The target was a DUF434 domain-containing protein from Thermococci.

Target sequence: MLIDAYRDLKYLLNRGYRKKYALEFVANHYRLTKGERYLLARCAFSDEWIDEVRRKLLRPEELGGRVLGIDGFNVLITLESLLEGRAILCEDGLVRDLKYQGRYRLNEGTERLIGDLARALAGLGVEKAVFFYGSAVPKSGEVKGLTEKALLREGVNSEVRLVKSPDFELKAFETVATADIGIISKVPHVFDLAAYVGRLAGWEAGDLFELLEKT

Starting binder sequence: MSEREKRIIILLRQLRATIEHLIRKVEELIRLIEEYEKTGDEETRRRIEETIEIIDMIQDFIKLLIERLEAAS

Folding the sequences together gives this model.
Amino acid sequence: MLIDAYRDLKYLLNRGYRKKYALEFVANHYRLTKGERYLLARCAFSDEWIDEVRRKLLRPEELGGRVLGIDGFNVLITLESLLEGRAILCEDGLVRDLKYQGRYRLNEGTERLIGDLARALAGLGVEKAVFFYGSAVPKSGEVKGLTEKALLREGVNSEVRLVKSPDFELKAFETVATADIGIISKVPHVFDLAAYVGRLAGWEAGDLFELLEKT
Amino acid sequence: MSEREKRIIILLRQLRATIEHLIRKVEELIRLIEEYEKTGDEETRRRIEETIEIIDMIQDFIKLLIERLEAAS
Repeated sequence: MLIDAYRDLKYLLNRGYRKKYALEFVANHYRLTKGERYLLARCAFSDEWIDEVRRKLLRPEELGGRVLGIDGFNVLITLESLLEGRAILCEDGLVRDLKYQGRYRLNEGTERLIGDLARALAGLGVEKAVFFYGSAVPKSGEVKGLTEKALLREGVNSEVRLVKSPDFELKAFETVATADIGIISKVPHVFDLAAYVGRLAGWEAGDLFELLEKT
Repeated sequence: MSEREKRIIILLRQLRATIEHLIRKVEELIRLIEEYEKTGDEETRRRIEETIEIIDMIQDFIKLLIERLEAAS
């Protein structure tokens, strides 16, 4: 059962085993579906990680005057997933999409989501918003242009960059908007921008334990 | 069969499967050590270390299953 797999995964994670090995073992042991495996991979964490993220997470009122590095496609994917009802609130307090997906795909809703992000950033009062988009993603230049236009319209002091590795660039920032655990582990402060924008729009993430208890 | 007996059988099947998994990982470790002795390949050395970590994890899980069996009996 999925809930038993979750409990055994937590046992192994809290004993210090790496998630890659613990999850592979538990997924095989319980014959988890691909979807169940992705749910645990994205949403279940050691207690130590949960405590670390709680210490790093900022509230909206704490963003005034900060420079915010933004993991552009990561935030867009999460926000799109919130709109479509495919996002979950994970154990570490961050909202993540559940769907296995490749690179972000520009679509007719993209400009609207970027507009929502720009309005939220204006309301947060950040000193500067610096967006990073991976240059290898198809049409990333178009997404950059849409982002620049929206930020200018909202009066947000900003920079929007196409880069080879957003992860590399974001690790230099004090405050980052991302759900990527590799980046979160390397920075002192994190803000869940997608979740904030979703909350303003009335979009709610799903409940992890409701999914774990489905049989 | 009682619910207690059903629980014990489930746990015993889990224990058997976990022991079988441990055997496969020990066999894999033997192959990797033999390969490393012939080649000195650094990737093989890394895989040895990873396999040892996985074996340790499986051993901890076997302990957990034994504790569950004792509690169920």

All structures here were computed rather than measured, as was every judgment of whether a swap strengthened, weakened or preserved binding.

## Round 1: E50W

Of the starting design and its E50W variant, the starting design was predicted to be by far the better binder. E50, on the binder's second helix, had rested against target Y21 and formed a hydrogen bond with it. With tryptophan there, no reliable bound structure emerged. A bulky ring may be a poor substitute for a flexible, polar side chain at this site, but no contacts were available to test that reading.

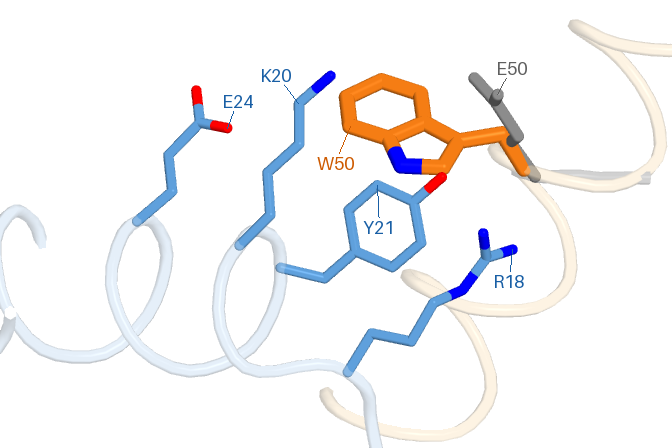
E50W laid onto the earlier design's pose near target R18, K20, Y21 and E24, with the old side chain gray, the new one orange and target residues blue. Each close-up shows one of several predicted models, with close polar atoms joined by dashes; the discussion ignores those that don't recur across predictions.

## Round 2: Q14R

Q14R was likely an improvement, and the variant became the incumbent, the design against which the next swap was compared. On the binder's first helix, Q14 had touched only target H29. Arginine kept that contact and extended to target Y30, lying against it and forming a hydrogen bond. Its greater length and polar tip probably accounted for the gain.

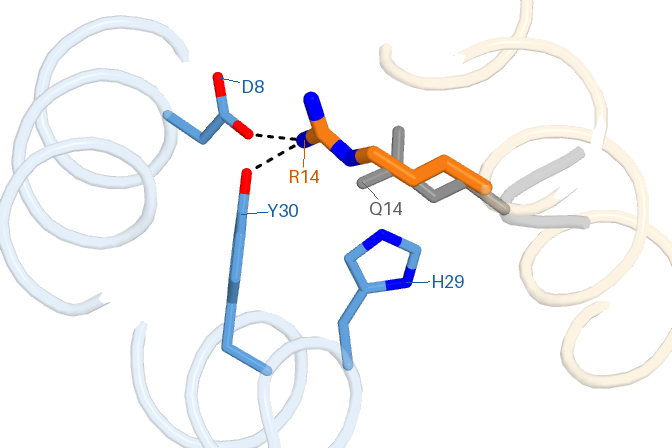
Q14R with target D8, H29 and Y30.

## Round 3: M57N and R68Y

With M57N and R68Y together, predicted affinity fell far below the incumbent's. Both positions lay on the second helix. M57 had nestled among target L12, Y17, Y21, A22 and F25, while R68 had formed a salt bridge with target D8. The variant bound elsewhere in the model, with N57 against target Y100 and Y68 against target L208 and L212. Losing a hydrophobic anchor and a charge pair plausibly undermined the original site, although the two effects could not be separated.

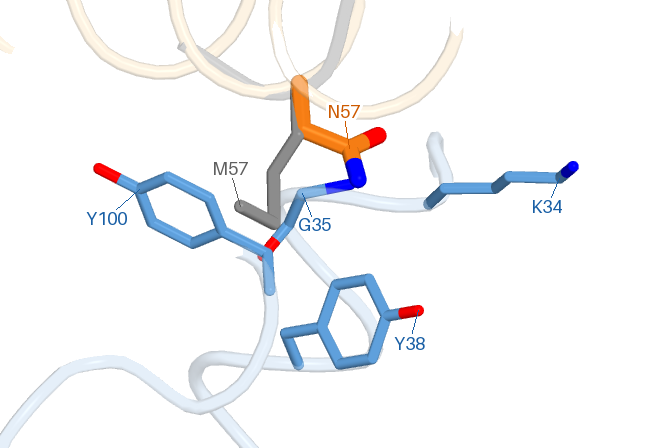
M57N, with the old binder laid onto the new pose, near target K34, G35, Y38 and Y100.

## Round 4: M57I and D60N

Carrying M57I and D60N, the binder was predicted to hold the target much less tightly. Isoleucine preserved most of methionine's contacts but did not reach target A22. D60, also on the second helix, had lain against target R15 and Y17, forming a salt bridge with the former and a hydrogen bond with the latter. Neutral asparagine hydrogen-bonded to both but could not supply the salt bridge. Added contacts from binder D56 to target Y17 evidently did not compensate, and either swap may have caused the decline.

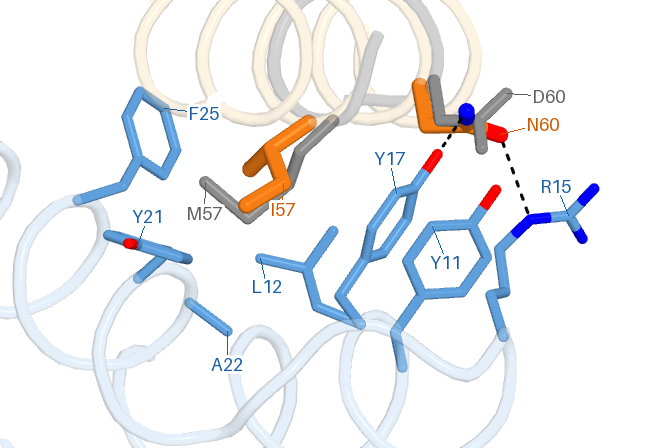
M57I and D60N with target Y11, L12, R15, Y17, Y21, A22 and F25.

## Round 5: L64F

L64F raised the prospect of a large loss of affinity. Phenylalanine, like leucine, leaned on target Y11 from the second helix, but the surrounding contacts shifted. Binder F61 left target H29 and picked up Y11 and L12, binder R14 no longer lay against target Y30, and binder D56 lost its backbone hydrogen bond to target Y17. The larger ring may have displaced the binder across the site.

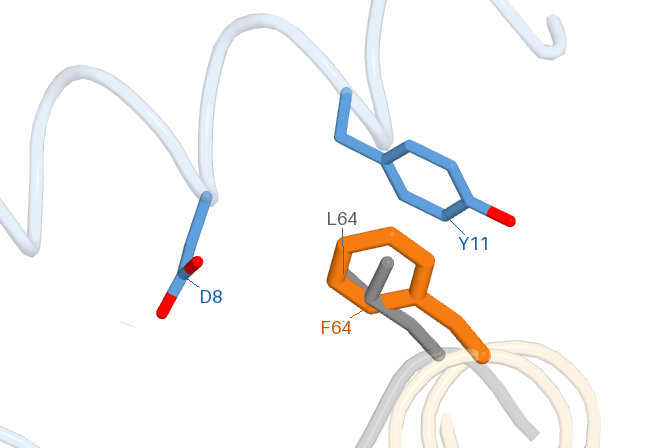
L64F with target D8 and Y11.

## Round 6: D60W

Between the incumbent and the D60W variant, the prediction strongly favored the incumbent. Tryptophan still touched target R15 but gave up the salt bridge and all of aspartate's contact with target Y17. Binder D56 gained a hydrogen bond to that tyrosine, apparently to little benefit. This single swap suggested that position 60 needed its charge, its small size or both.

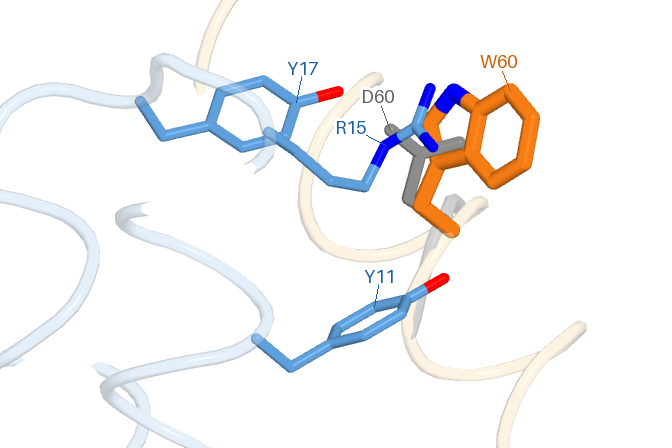
D60W with target Y11, R15 and Y17.

## Round 7: R14M

R14M was likely a severe setback. Arginine had contacted target H29 and Y30, whereas the methionine variant could not be placed on the target with confidence. Since glutamine and arginine had both supported a bound structure, a polar tip may have mattered here more than length alone.

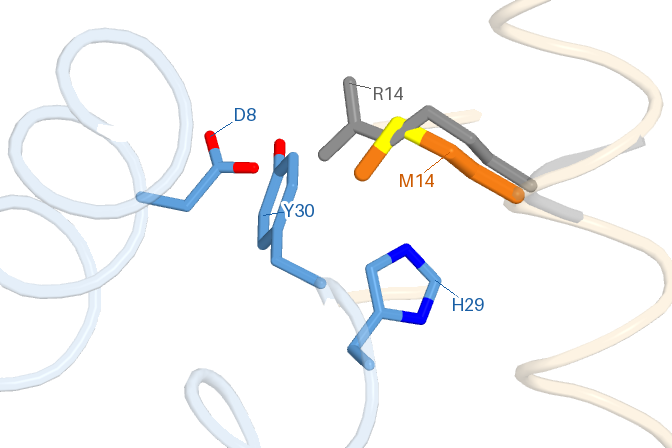
R14M laid onto the earlier design's pose near target D8, H29 and Y30.

## Round 8: R68Q

Under R68Q, computed affinity diminished relative to the incumbent. Glutamine lost the salt bridge to target D8 and found no lasting contact in its place, and binder R14 ceased to lie against target Y30. The result suggested that a shorter, neutral side chain could not stand in for arginine's positive charge.

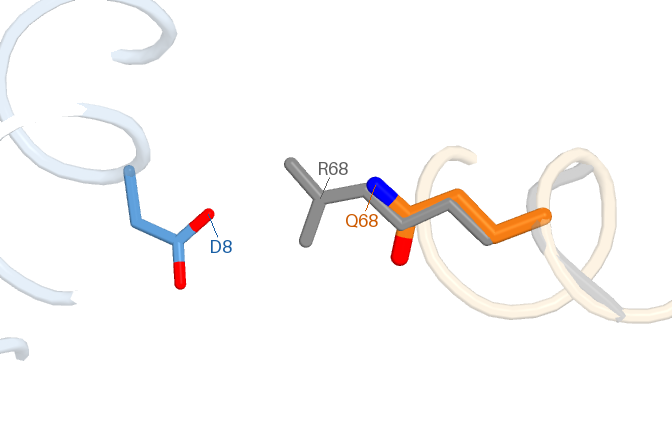
R68Q with target D8.

## Round 9: D60V

With D60V, the modelled binder appeared to bind less tightly. Valine still touched target R15 and Y17 but made neither of aspartate's polar bonds, while binder D56 exchanged its backbone hydrogen bond to target Y17 for another to the same residue. The penalty was milder than with tryptophan, perhaps because valine fitted the space. Every replacement tried at position 60 had removed the negative charge, making it the likeliest common cause.

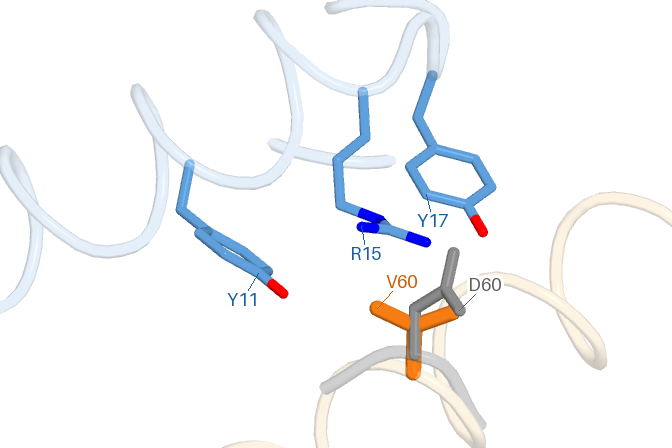
D60V with target Y11, R15 and Y17.

## Round 10: T18S and I54R

The pairing of T18S and I54R signalled a large predicted drop in affinity. T18, on the first helix, had rested on target F25, and I54, on the second, on target Y21. No dependable complex was obtained for the variant. Serine removed a methyl group and arginine put a charge where a hydrophobic side chain had been, so either could have disturbed the packing against these rings.

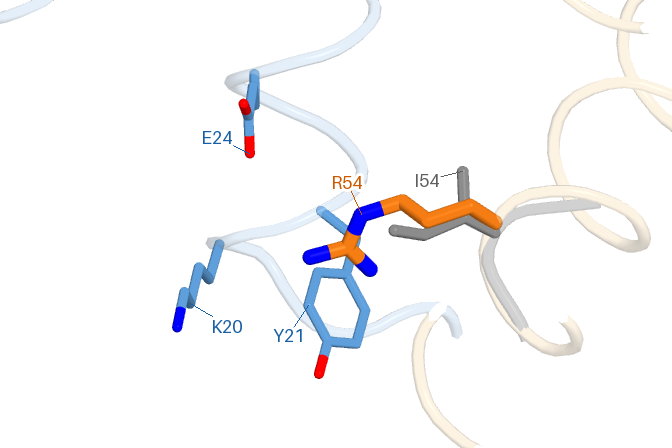
I54R laid onto the earlier design's pose near target K20, Y21 and E24.

## Round 11: M57F

Of the incumbent and the M57F variant, the incumbent was expected to bind far better. The binder moved to another surface, where F57 met target D116, R119, A120 and L200. Hydrophobic character alone was apparently insufficient for the original pocket. Together with the asparagine and isoleucine variants, this suggested a preference for methionine's long, unbranched, flexible chain, though only phenylalanine was tested alone.

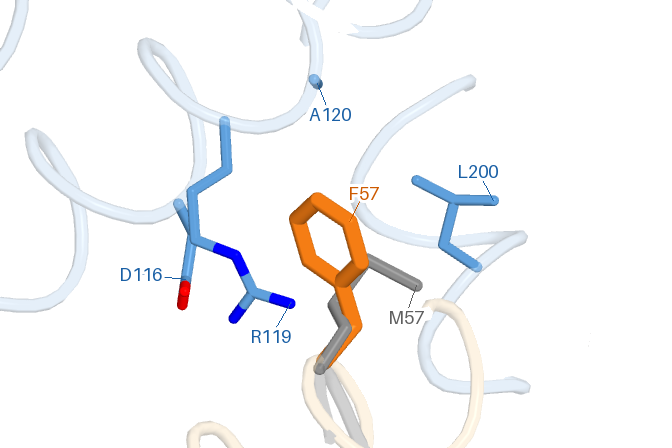
M57F, with the old binder laid onto the new pose, near target D116, R119, A120 and L200.

## Round 12: I54A

I54A was likely a step backward. Isoleucine had pressed against target Y21, whereas alanine made no persistent contact with the target. No other contacts changed, which pointed to the lost hydrophobic packing as the cause.

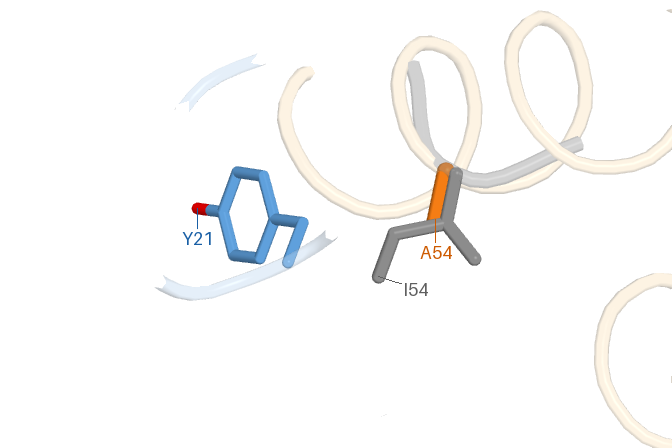
I54A with target Y21.

## Round 13: H21V

With H21V, predicted affinity improved over the incumbent, and the swap was carried forward alongside Q14R. Histidine and valine both touched target F25 from the binder's first helix, so the contacts did not explain the gain. A compact, nonpolar side chain may simply have sat more comfortably beside the phenyl ring.

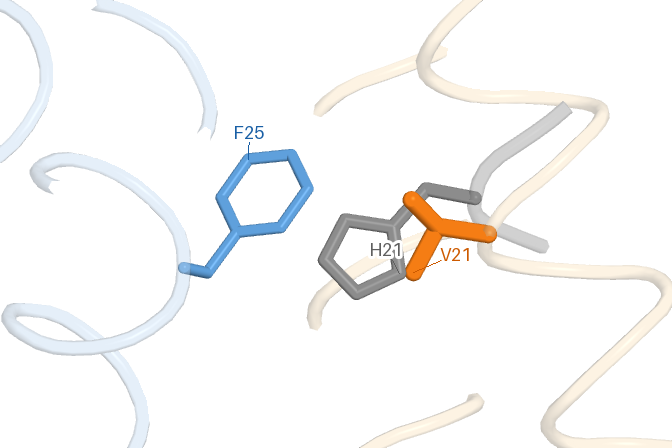
H21V with target F25.

## Round 14: I10D and I58L

With I10D and I58L, the binder was predicted to bind more tightly, and both swaps entered the incumbent. Position 10, on the first helix, made no consistent target contact before or after. On the second helix, leucine lay against target F25 as isoleucine had. Elsewhere, binder R14 moved its hydrogen bond from target Y30 to H29, and binder E50 regained the bond to target Y21 seen in the starting design. A small adjustment in seating may have helped, but neither swap could be credited alone.

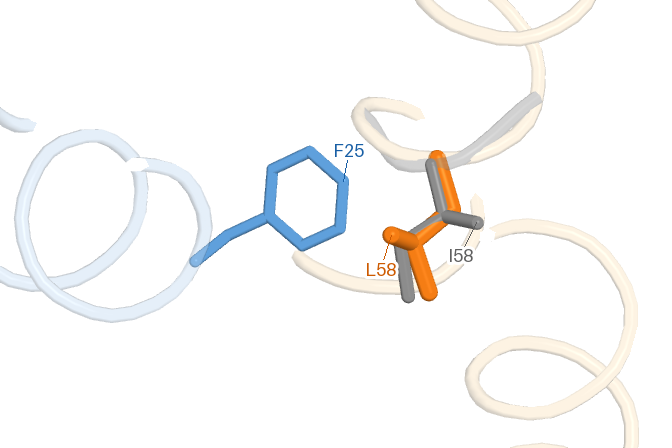
I58L with target F25.

## Round 15: E50L and L64Y

E50L with L64Y pointed to a steep loss of computed affinity. L50 still touched target Y21 but could not hydrogen-bond to it, and binder E53 no longer lay against that ring. Y64 kept the contact with target Y11 and added a hydrogen bond to target D8, which was evidently not enough. The blame could not be apportioned, although the result echoed both E50W and L64F.

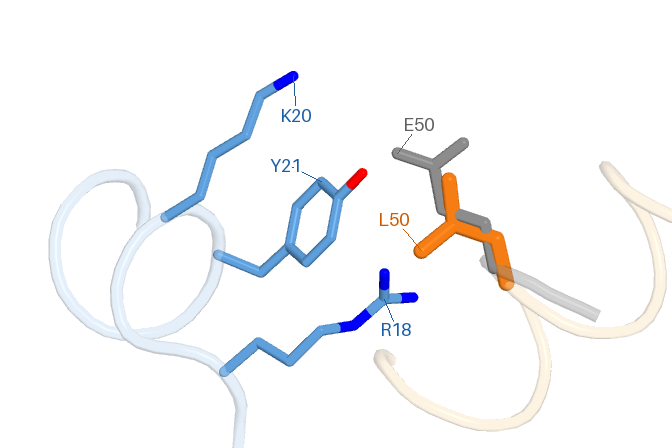
E50L with target R18, K20 and Y21.

## The final design and the target's preferences

The best design overall came from round 14 and carried I10D, Q14R, H21V and I58L. It was predicted to bind far better than the starting design, through a confidently modelled interface.

Final binder sequence: MSEREKRIIDLLRRLRATIEVLIRKVEELIRLIEEYEKTGDEETRRRIEETIEIIDMLQDFIKLLIERLEAAS

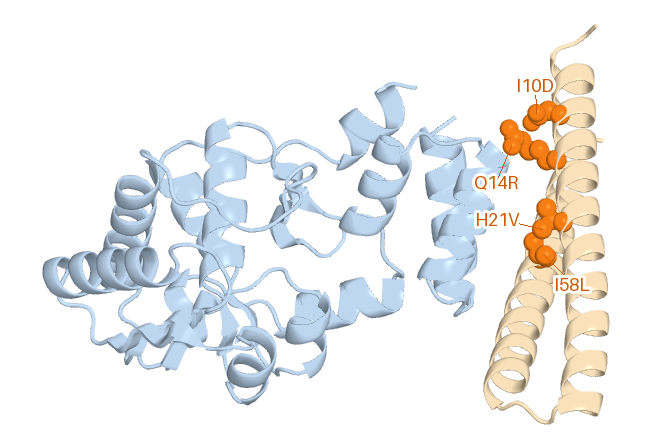
The whole final complex, with the target pale blue, the binder pale orange and side chains that differ from the start as orange spheres.

The predictions favored a closely fitted hydrophobic center, supplied mostly by the binder's second helix. Methionine at 57 filled the pocket of target L12, Y17, Y21, A22 and F25. Around it, isoleucine at 54 covered target Y21, leucine at 64 met target Y11, and binder T18, L58 and F61 lay against target F25. Valine was preferred to histidine at binder position 21, although it was not among the final model's steady contacts.

At the rim, the predictions favored charged side chains with matching partners: aspartate at 60 for target R15 and Y17, arginine at 68 for target D8, arginine at 14 for target H29 and Y30, and glutamate at 50 for target Y21. Binder E53 paired with target R18 and binder D56 with target Y17, but neither was varied. The changes to avoid, on this computed evidence, were aromatic replacements at 50, 57, 60 and 64, truncation at 54, methionine at 14, and loss of charge at 60 or 68.